# A nanobody against an Activator of Hsp90 ATPase homologue domain

The target is the Activator of Hsp90 ATPase homologue 1/2-like C-terminal domain-containing protein from Arenimonas malthae: MGKEVVLAAAPARVFAALVEPAQLTAFWPFTAVESSGVVGGPIVFHGEVGGEAFTDHGVIEAFEPARHFRYRYWSTNHGTEDRPENRMVVDYRLQAEGEGCRLSVTHENLLDAGRVAMMGGVWDYLLGQLRSHVESASVG

The starting binder is a nanobody, numbered sequentially along its chain: EVQLVESGGGLVQAGGSLRLSCAASGSISRSAFLGWYRQAPGKQRVVVASIDPDGNTDYSNSVKGRFTISRDNAKNTVYLQMNSLKPEDTAVYYCWLATLRFHDYWGQGTQVTVSS

In silico complex, binder last:
């Protein structure tokens, strides 16, 4: 699954929104985020749906300010064992475009073509929330 | 675990209408993306309609203007009103709920059969 959007915010502002725990919990439905901020270090996302907690256990693979953020992760709710072949990947790439940012997102190892199609719509919604957050007069 | 229960399927003549309902067992979160999918015999499962937490809707071209998705968050229910039904709408219809990051849930499916 891949998406590309142009945001009316500088790459550094978009990058901060994607990597900072306090920002992520403000516009996306995580109850907590714990991030090492270093390649090879952990990143953990906590959330809740329908009264059920979920936890995404990840390792950061790229952390290049204003340019590239990538992590590989596994969730307690995936219905799989936490093994390397079952981990999914989220990759964000940022490029300056005028006074704004071109953001490219990929979400890999989604298991089947039906899920890939469904998550396309979910990502459109998530990117809309990100846009509203980074294009507001203040962050937070 | 969120459980989804569909109802309202059945046999209908071409040109007729059906209303599908899908009840969720838990409170629908602000991140809930809801939809209807269908699978015709021998075909892949395809998106029919979706509705986001803000109420914005999207439809496949084959059903646009004939089908309407809606949600009632107080009842934890999503609906699909299907009008001007055609034989090619014959399929198993699945309710779907997704959150951020693939926490998704499927209903058991309900059969819709449209006779010519």
């Amino acid at each position: 699954m891949g998406k590309e959007v142009v945001l009316a915010a500088a790459p550094a502002r978009v990058f901060a929104a994607l990597v900072e725990p306090a920002q992520l919990t403000a516009f996306w439905p995580f109850t907590a985020v714990e991030s090492s901020g270093v390649v090879g270090g952990p990143i953990v996302f906590h959330g809740e749906v329908g009264g059920e907690a979920f936890t995404d256990h990840g390792v950061i693979e790229a952390f290049e300010p204003a340019r590239h953020f990538r992590y590989r992760y596994w969730s307690t709710n995936h219905g799989t064992e936490d093994r390397p072949e079952n981990r999914m990947v989220v990759d964000y790439r940022l490029q300056a475009e005028g006074e704004g940012c071109r953001l490219s997102v990929t979400h890999e190892n989604l298991l089947d073509a039906g899920r890939v199609a469904m998550m396309g719509g979910v990502w459109d919604y998530l990117l809309g929330q990100l846009r509203s957050h980074v294009e507001s007069a203040s962050v937070g | 675990e969120v459980q989804l229960v569909e109802s309202g399927g059945g046999l209908v003549q071409a040109g007729g209408s059906l209303r599908l309902s899908c009840a969720a067992s838990g409170s629908i979160s602000r991140s809930a993306f809801l939809g209807w999918y269908r699978q015709a015999p021998g075909k892949q499962r395809v998106v029919v309609a979706s509705i986001d937490p803000d109420g914005n809707t999207d439809y496949s071209n084959s059903v646009k203007g004939r089908f309407t998705i809606s949600r009632d968050n107080a009842k934890n229910t999503v609906y699909l009103q299907m009008n001007s039904l055609k034989p090619e709408d014959t399929a198993v219809y699945y309710c779907w709920l997704a959150t951020l990051r693939f926490h998704d849930y499927w209903g058991q499916g309900t059969q819709v059969t449209v006779s010519s």

The site spans a helical stretch of the target (Arg115 to Leu126), strands bearing Val49, Phe54 and Asp56, and loops bearing Pro29 and Asn77. All structures and binding effects here are computed predictions, not measurements. Each candidate mutates the best design so far, the incumbent, and is compared with it.

## CDR1, CDR2 and the start of CDR3

Is R30W/D52W worth keeping? No, predicted binding declines. The binder's Arg30 has no steady contact, while its Asp52 rests on target Tyr125. With two bulky tryptophans, no reliable pose emerges, so the cause stays open.

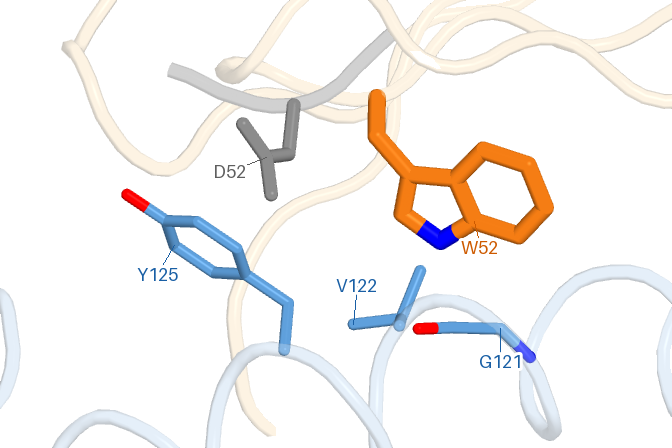
D52W beside target Gly121, Val122 and Tyr125, with the old side chain gray, the new one orange and target residues blue. In every panel, a dashed line is a polar contact in that particular model; the text counts only contacts that most of the models share.

Does S27G/T99P help or hurt? It hurts, the prediction says. The binder's Ser27 only grazes target Gly50, and its Thr99 lies against Val49. Glycine loosens a backbone and proline constrains it, but the complex is too uncertain to implicate either.

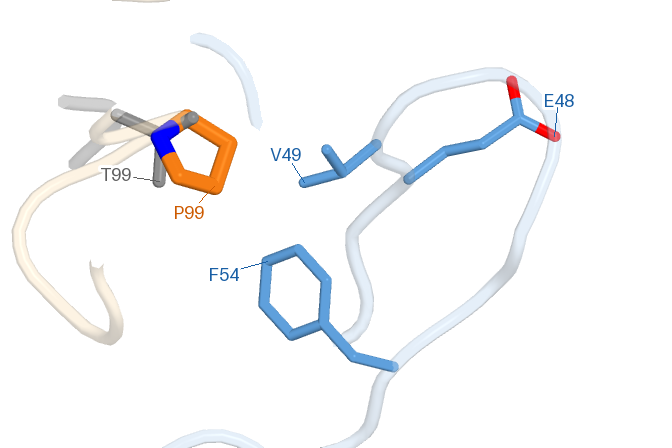
T99P near target Glu48, Val49 and Phe54.

Does the nanobody bind better with S27N alone? Yes, in the prediction, and it becomes the incumbent. The faint touch on target Gly50 becomes a hydrogen bond between backbones, so asparagine may act through the shape of CDR1.

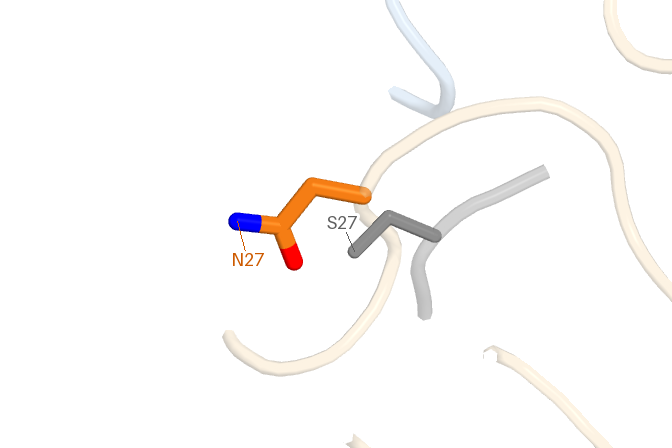
S27N, with no target residue near enough to draw.

Would S31N be worth adopting? No, modelled binding weakens. The binder's Ser31 brushes target Glu48 and Val49, whereas asparagine leans on Pro29. Binder Ser50 meanwhile loses target Met118, and binder Phe102 loses Val122, perhaps outweighing the new contact.

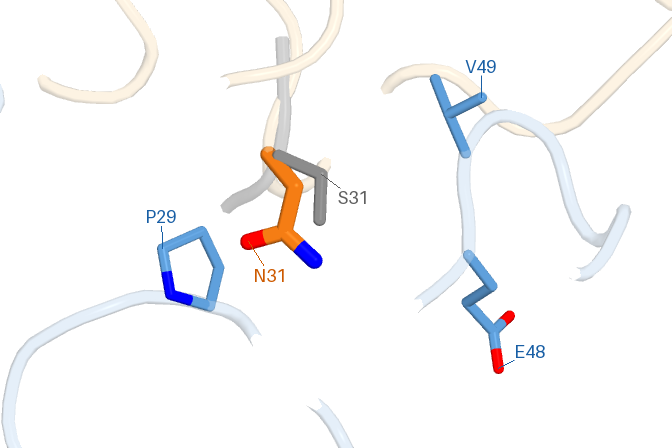
S31N with target Pro29, Glu48 and Val49.

Is P53T/D54G a help or a hindrance? A large hindrance, as computed. Both original CDR2 residues rest against target Tyr125, and Asp54 also hydrogen-bonds to it. The candidate has no dependable pose; trading rigid proline for threonine and aspartate for flexible glycine may unsettle the loop.

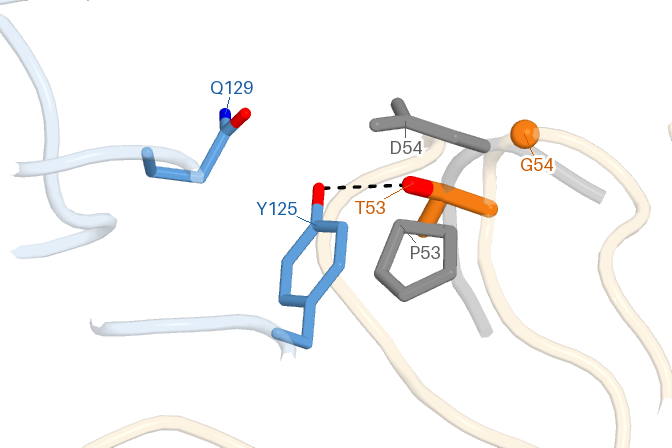
P53T/D54G near target Tyr125 and Gln129.

## The middle of CDR3

Is binding better with H103F? No, it is predicted to be far worse. The binder's His103 sits against target Phe54 and Asn77 and hydrogen-bonds to Asp56. Phenylalanine offers a ring without that bonding ability, which may be why no convincing pose is found.

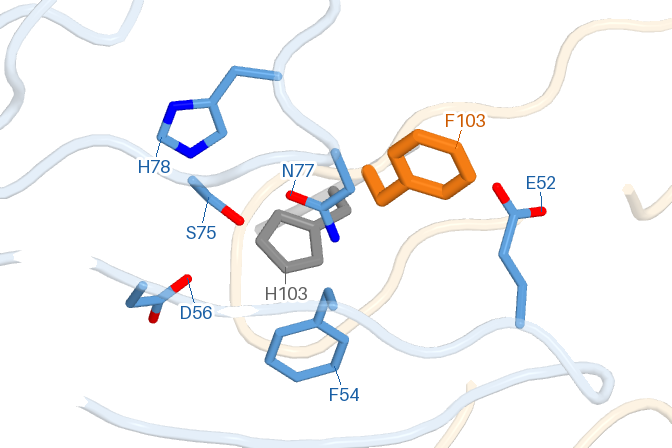
H103F among target Phe54, Asp56, Ser75 and Asn77.

Should we keep T99N/H103Y? No, expected binding falls. The binder's Asn99 retains target Val49 and adds Phe54, but its Tyr103 keeps only Asn77, losing Phe54 and the Asp56 bond. Tyrosine may be too long here, though the two mutations cannot be separated.

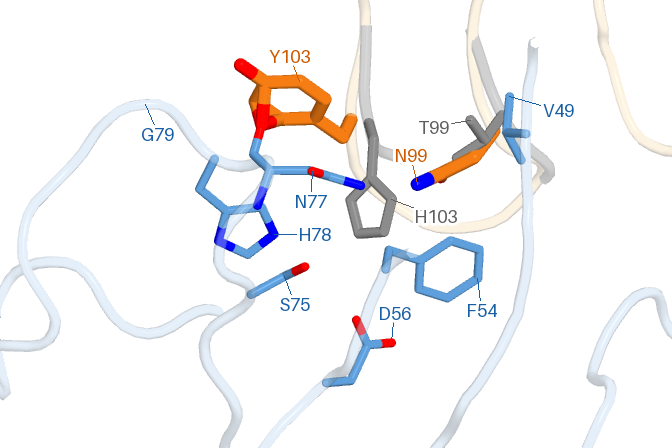
T99N/H103Y with target Val49, Phe54, Asp56 and Asn77.

Does R101T help or hurt? It helps greatly in the model and is carried forward. The binder's Arg101 makes a salt bridge to target Asp56 and a hydrogen bond to Tyr71. Threonine gives up both, keeps Phe30 and Phe54, and adds Pro29, while neighbouring binder Leu100 gains a backbone hydrogen bond to target Trp28. A compact side chain apparently lets CDR3 settle better against this nonpolar patch.

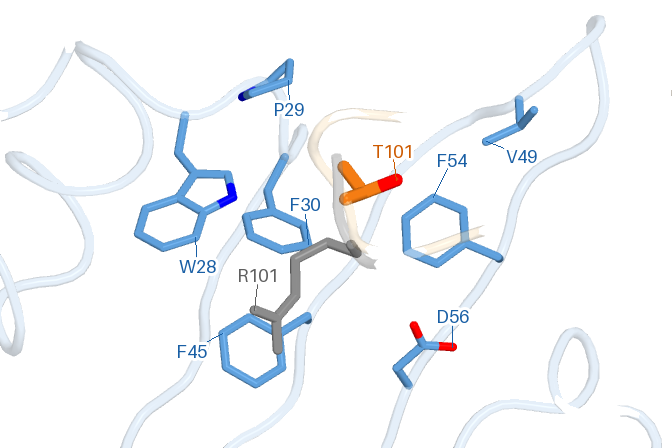
R101T with target Trp28, Pro29, Phe30, Phe54 and Asp56.

Does F102L/H103S give tighter binding? No, much weaker, by prediction. The binder's Phe102 touches target Trp28, His107, Met119, Val122, Trp123 and Leu126; leucine loses Trp28, Val122 and Leu126. Serine at 103 retains the Ser75 hydrogen bond and Asn77 contact but loses Asp56 and Phe54. Shrinking both probably leaves space unfilled.

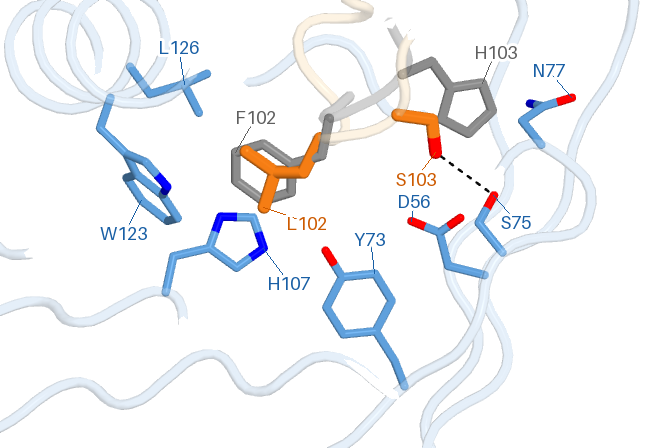
F102L/H103S with target Asp56, Ser75, Asn77, His107 and Trp123.

Is T101N a mutation to keep? No, computed binding drops. Asparagine hydrogen-bonds to target Asp56 and Tyr71 but abandons threonine's contacts with Pro29 and Phe54, and binder Leu100 loses its bond to Trp28. As with arginine, reaching those polar partners seems to cost the loop a better fit.

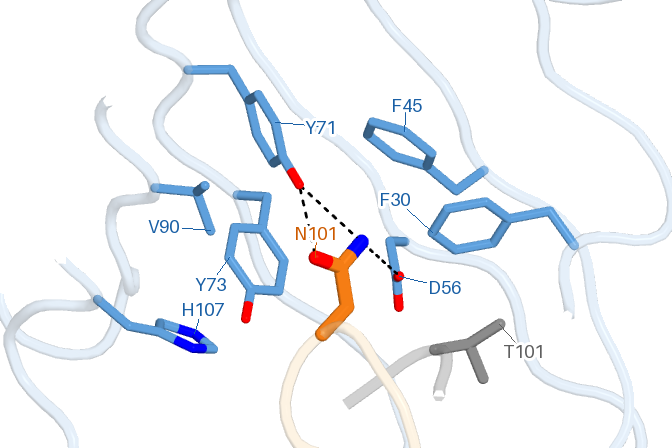
T101N near target Phe30, Asp56, Tyr71 and Tyr73, with the old binder laid onto the new pose.

## The face against Met118 and Val122

Does S31N/A98V help or hurt? It is predicted to help, and the pair joins the incumbent. Binder position 31 goes from no steady contact to touching target Pro29. At 98, valine keeps alanine's contact with target Met118 and also reaches Val122, a natural nonpolar match. S31N alone fared worse earlier, which makes valine a tempting explanation, but the background has changed too.

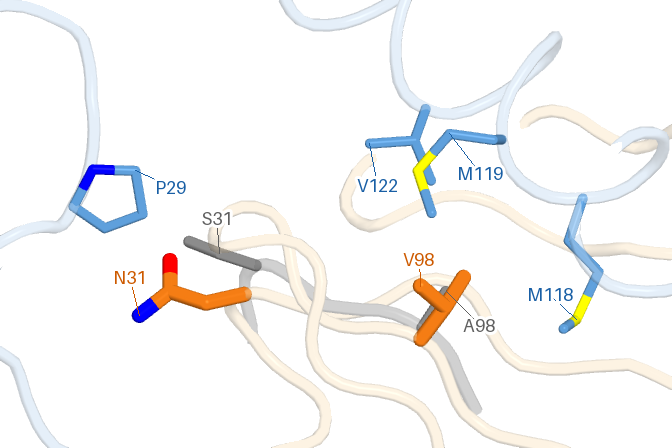
S31N/A98V with target Pro29, Met118, Met119 and Val122.

Does the nanobody bind better with F33Y? No, worse in the model. The binder's Phe33 lies across target Gly121, Val122 and Tyr125. Tyrosine keeps the first two and loses Tyr125, and its added hydroxyl makes no hydrogen bond to the target, so it may simply be awkward on this surface.

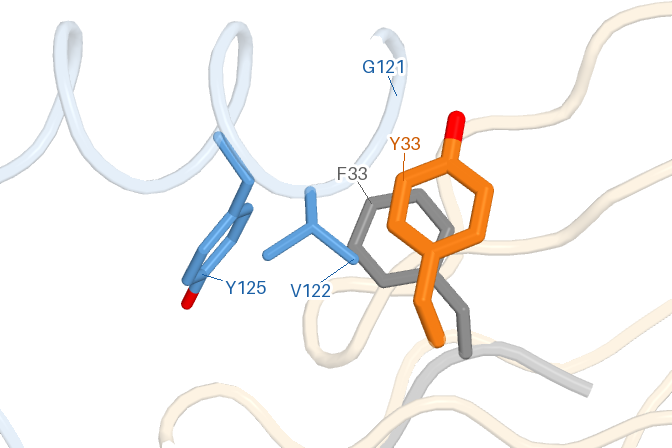
F33Y against target Gly121, Val122 and Tyr125.

Would F33L/W96K be worth adopting? Yes, predicted binding improves, and both mutations stay. The binder's Leu33 also keeps Gly121 and Val122 while losing Tyr125, so that loss need not be decisive. Its Lys96 preserves tryptophan's contact with target Met118 and adds a hydrogen bond to the Gly114 backbone. Lysine's greasy stem and polar tip suit that arrangement, although neither mutation is tested alone.

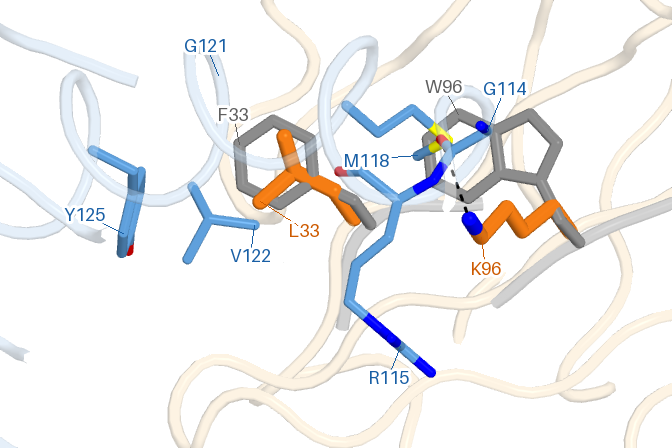
F33L/W96K with target Gly114, Met118, Gly121, Val122 and Tyr125.

## CDR3 and the flanking loops

Is F102I/Y105W a gain or a loss? A large predicted loss. The binder's Trp105 touches target Val49 just as tyrosine does. Its Ile102, however, leaves target Trp28, Val122, Trp123 and Leu126 for His78, Met88, Leu110 and Arg115. The branched side chain seems to sit differently from the flat ring, though tryptophan may contribute to the decline.

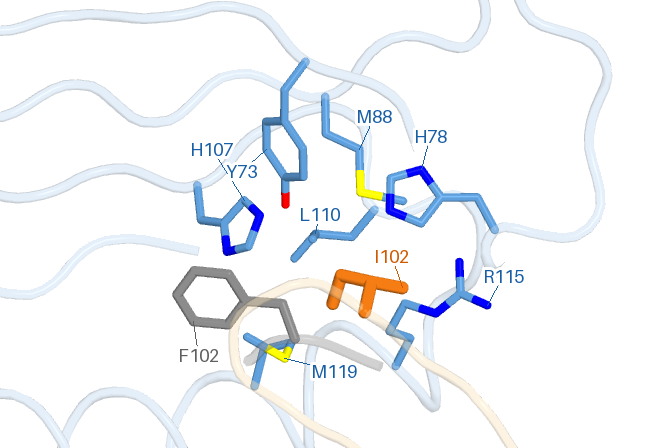
F102I among target His78, Met88, His107, Leu110 and Met119.

Is binding stronger with D54W/D104Q? No, it is modelled as far weaker. Binder position 54 still rests on target Tyr125. Glutamine at 104 escapes the like charge of target Asp112, but exchanges aspartate's salt bridge with Arg115 for a neutral hydrogen bond. That exchange could be costly, as could tryptophan's bulk in CDR2.

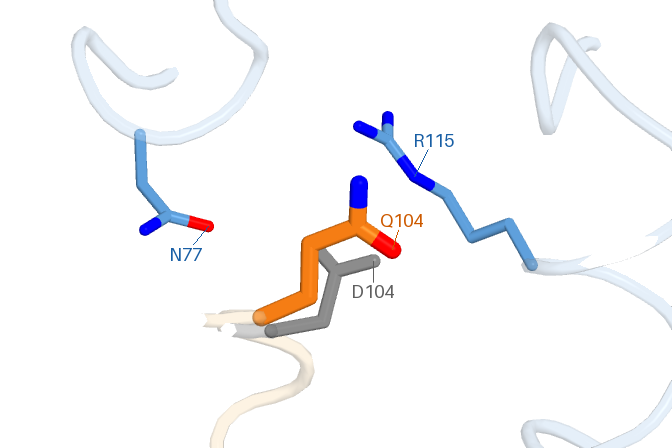
D104Q beside target Asn77 and Arg115.

Should D52T/F102L be kept? No, expected binding declines. The binder's Thr52 maintains aspartate's contact with target Tyr125, but its Asp54 loses that residue. Leucine at 102 again fails to reach target Val122 and Leu126, suggesting an underfilled pocket, though once more it is not the only change.

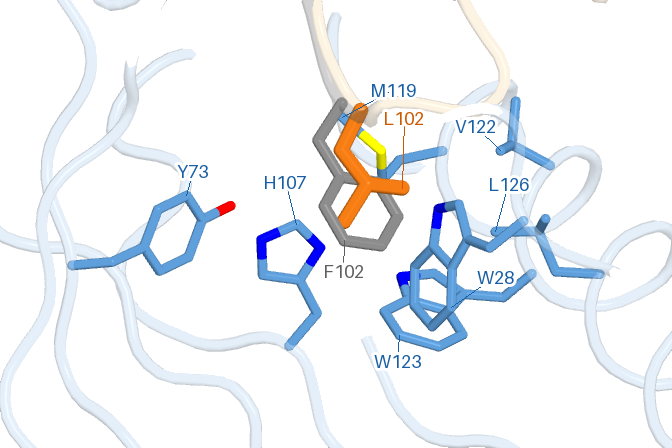
F102L among target Trp28, His107, Met119, Val122, Trp123 and Leu126.

Does N27T/L100N help or hurt? It hurts badly in the prediction. The binder's Asn27 by now only skims target Gly50, whereas its Leu100 nestles against Pro29, Tyr125 and Leu126. Polar asparagine in that greasy spot is the likelier culprit, but without a trustworthy pose this remains a guess.

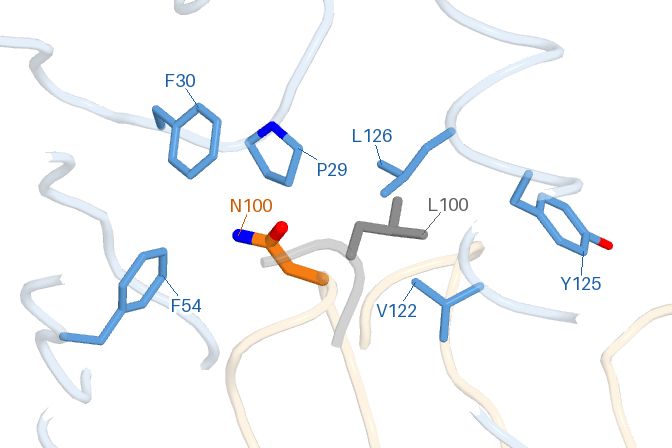
L100N near target Pro29, Phe30, Tyr125 and Leu126.

Does the nanobody bind better with H103N? No, computed binding is worse. Asparagine keeps target Phe54 and Asn77 and adds Val49, yet loses histidine's hydrogen bonds to Asp56 and Ser75. Binder Asp104 also loses its backbone bond to Asn77. Polarity alone appears insufficient without histidine's geometry.

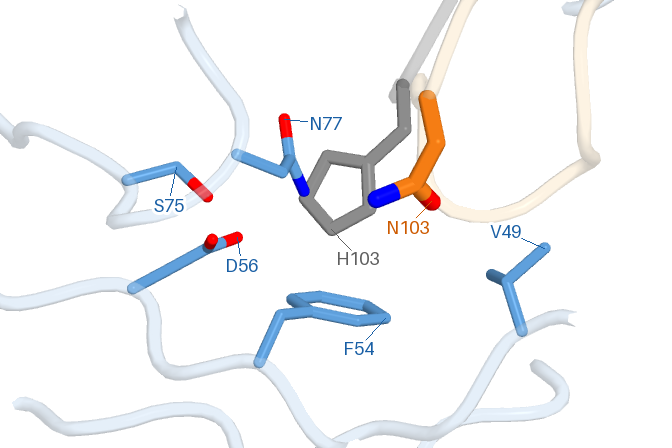
H103N with target Val49, Phe54, Asp56, Ser75 and Asn77.

## The whole interface

The best design carries S27N/S31N/F33L/W96K/A98V/R101T and is predicted, with a confidently modelled interface, to bind far better than the start: EVQLVESGGGLVQAGGSLRLSCAASGNISRNALLGWYRQAPGKQRVVVASIDPDGNTDYSNSVKGRFTISRDNAKNTVYLQMNSLKPEDTAVYYCKLVTLTFHDYWGQGTQVTVSS

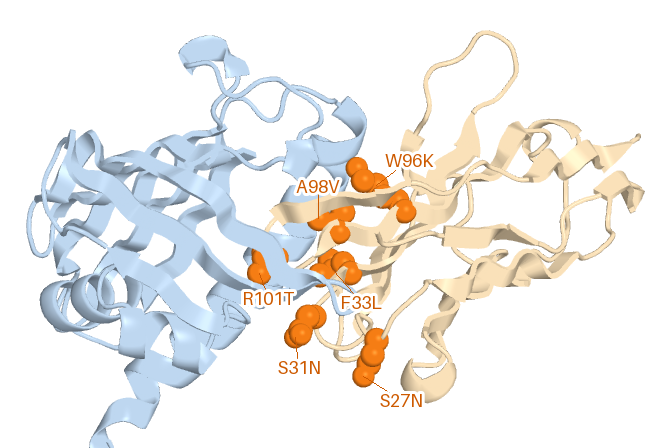
The final complex, with the target pale blue, the binder pale orange and the side chains that differ from the start as orange spheres.

What does this target want? The predictions favor an interface carried by CDR3. Binder position 101 prefers compact threonine against target Pro29, Phe30 and Phe54, and 103 prefers histidine, which bonds to Asp56 and Ser75. On evidence from paired mutations, they also favor leucine at 100, phenylalanine in the hydrophobic pocket at 102, and aspartate at 104 facing target Arg115.

Along the target's helix, the favored binder combines nonpolar Leu33 and Val98 with Lys96 reaching the Gly114 backbone, while Asp52, Pro53 and Asp54 stay against target Tyr125. In CDR1, asparagine is favored at 27, and at 31 only in the later combination.

The predictions discourage tyrosine at 33, aliphatic replacements at 102, remodelling CDR2, and pursuing polar bonds from 101 at the expense of a close fit.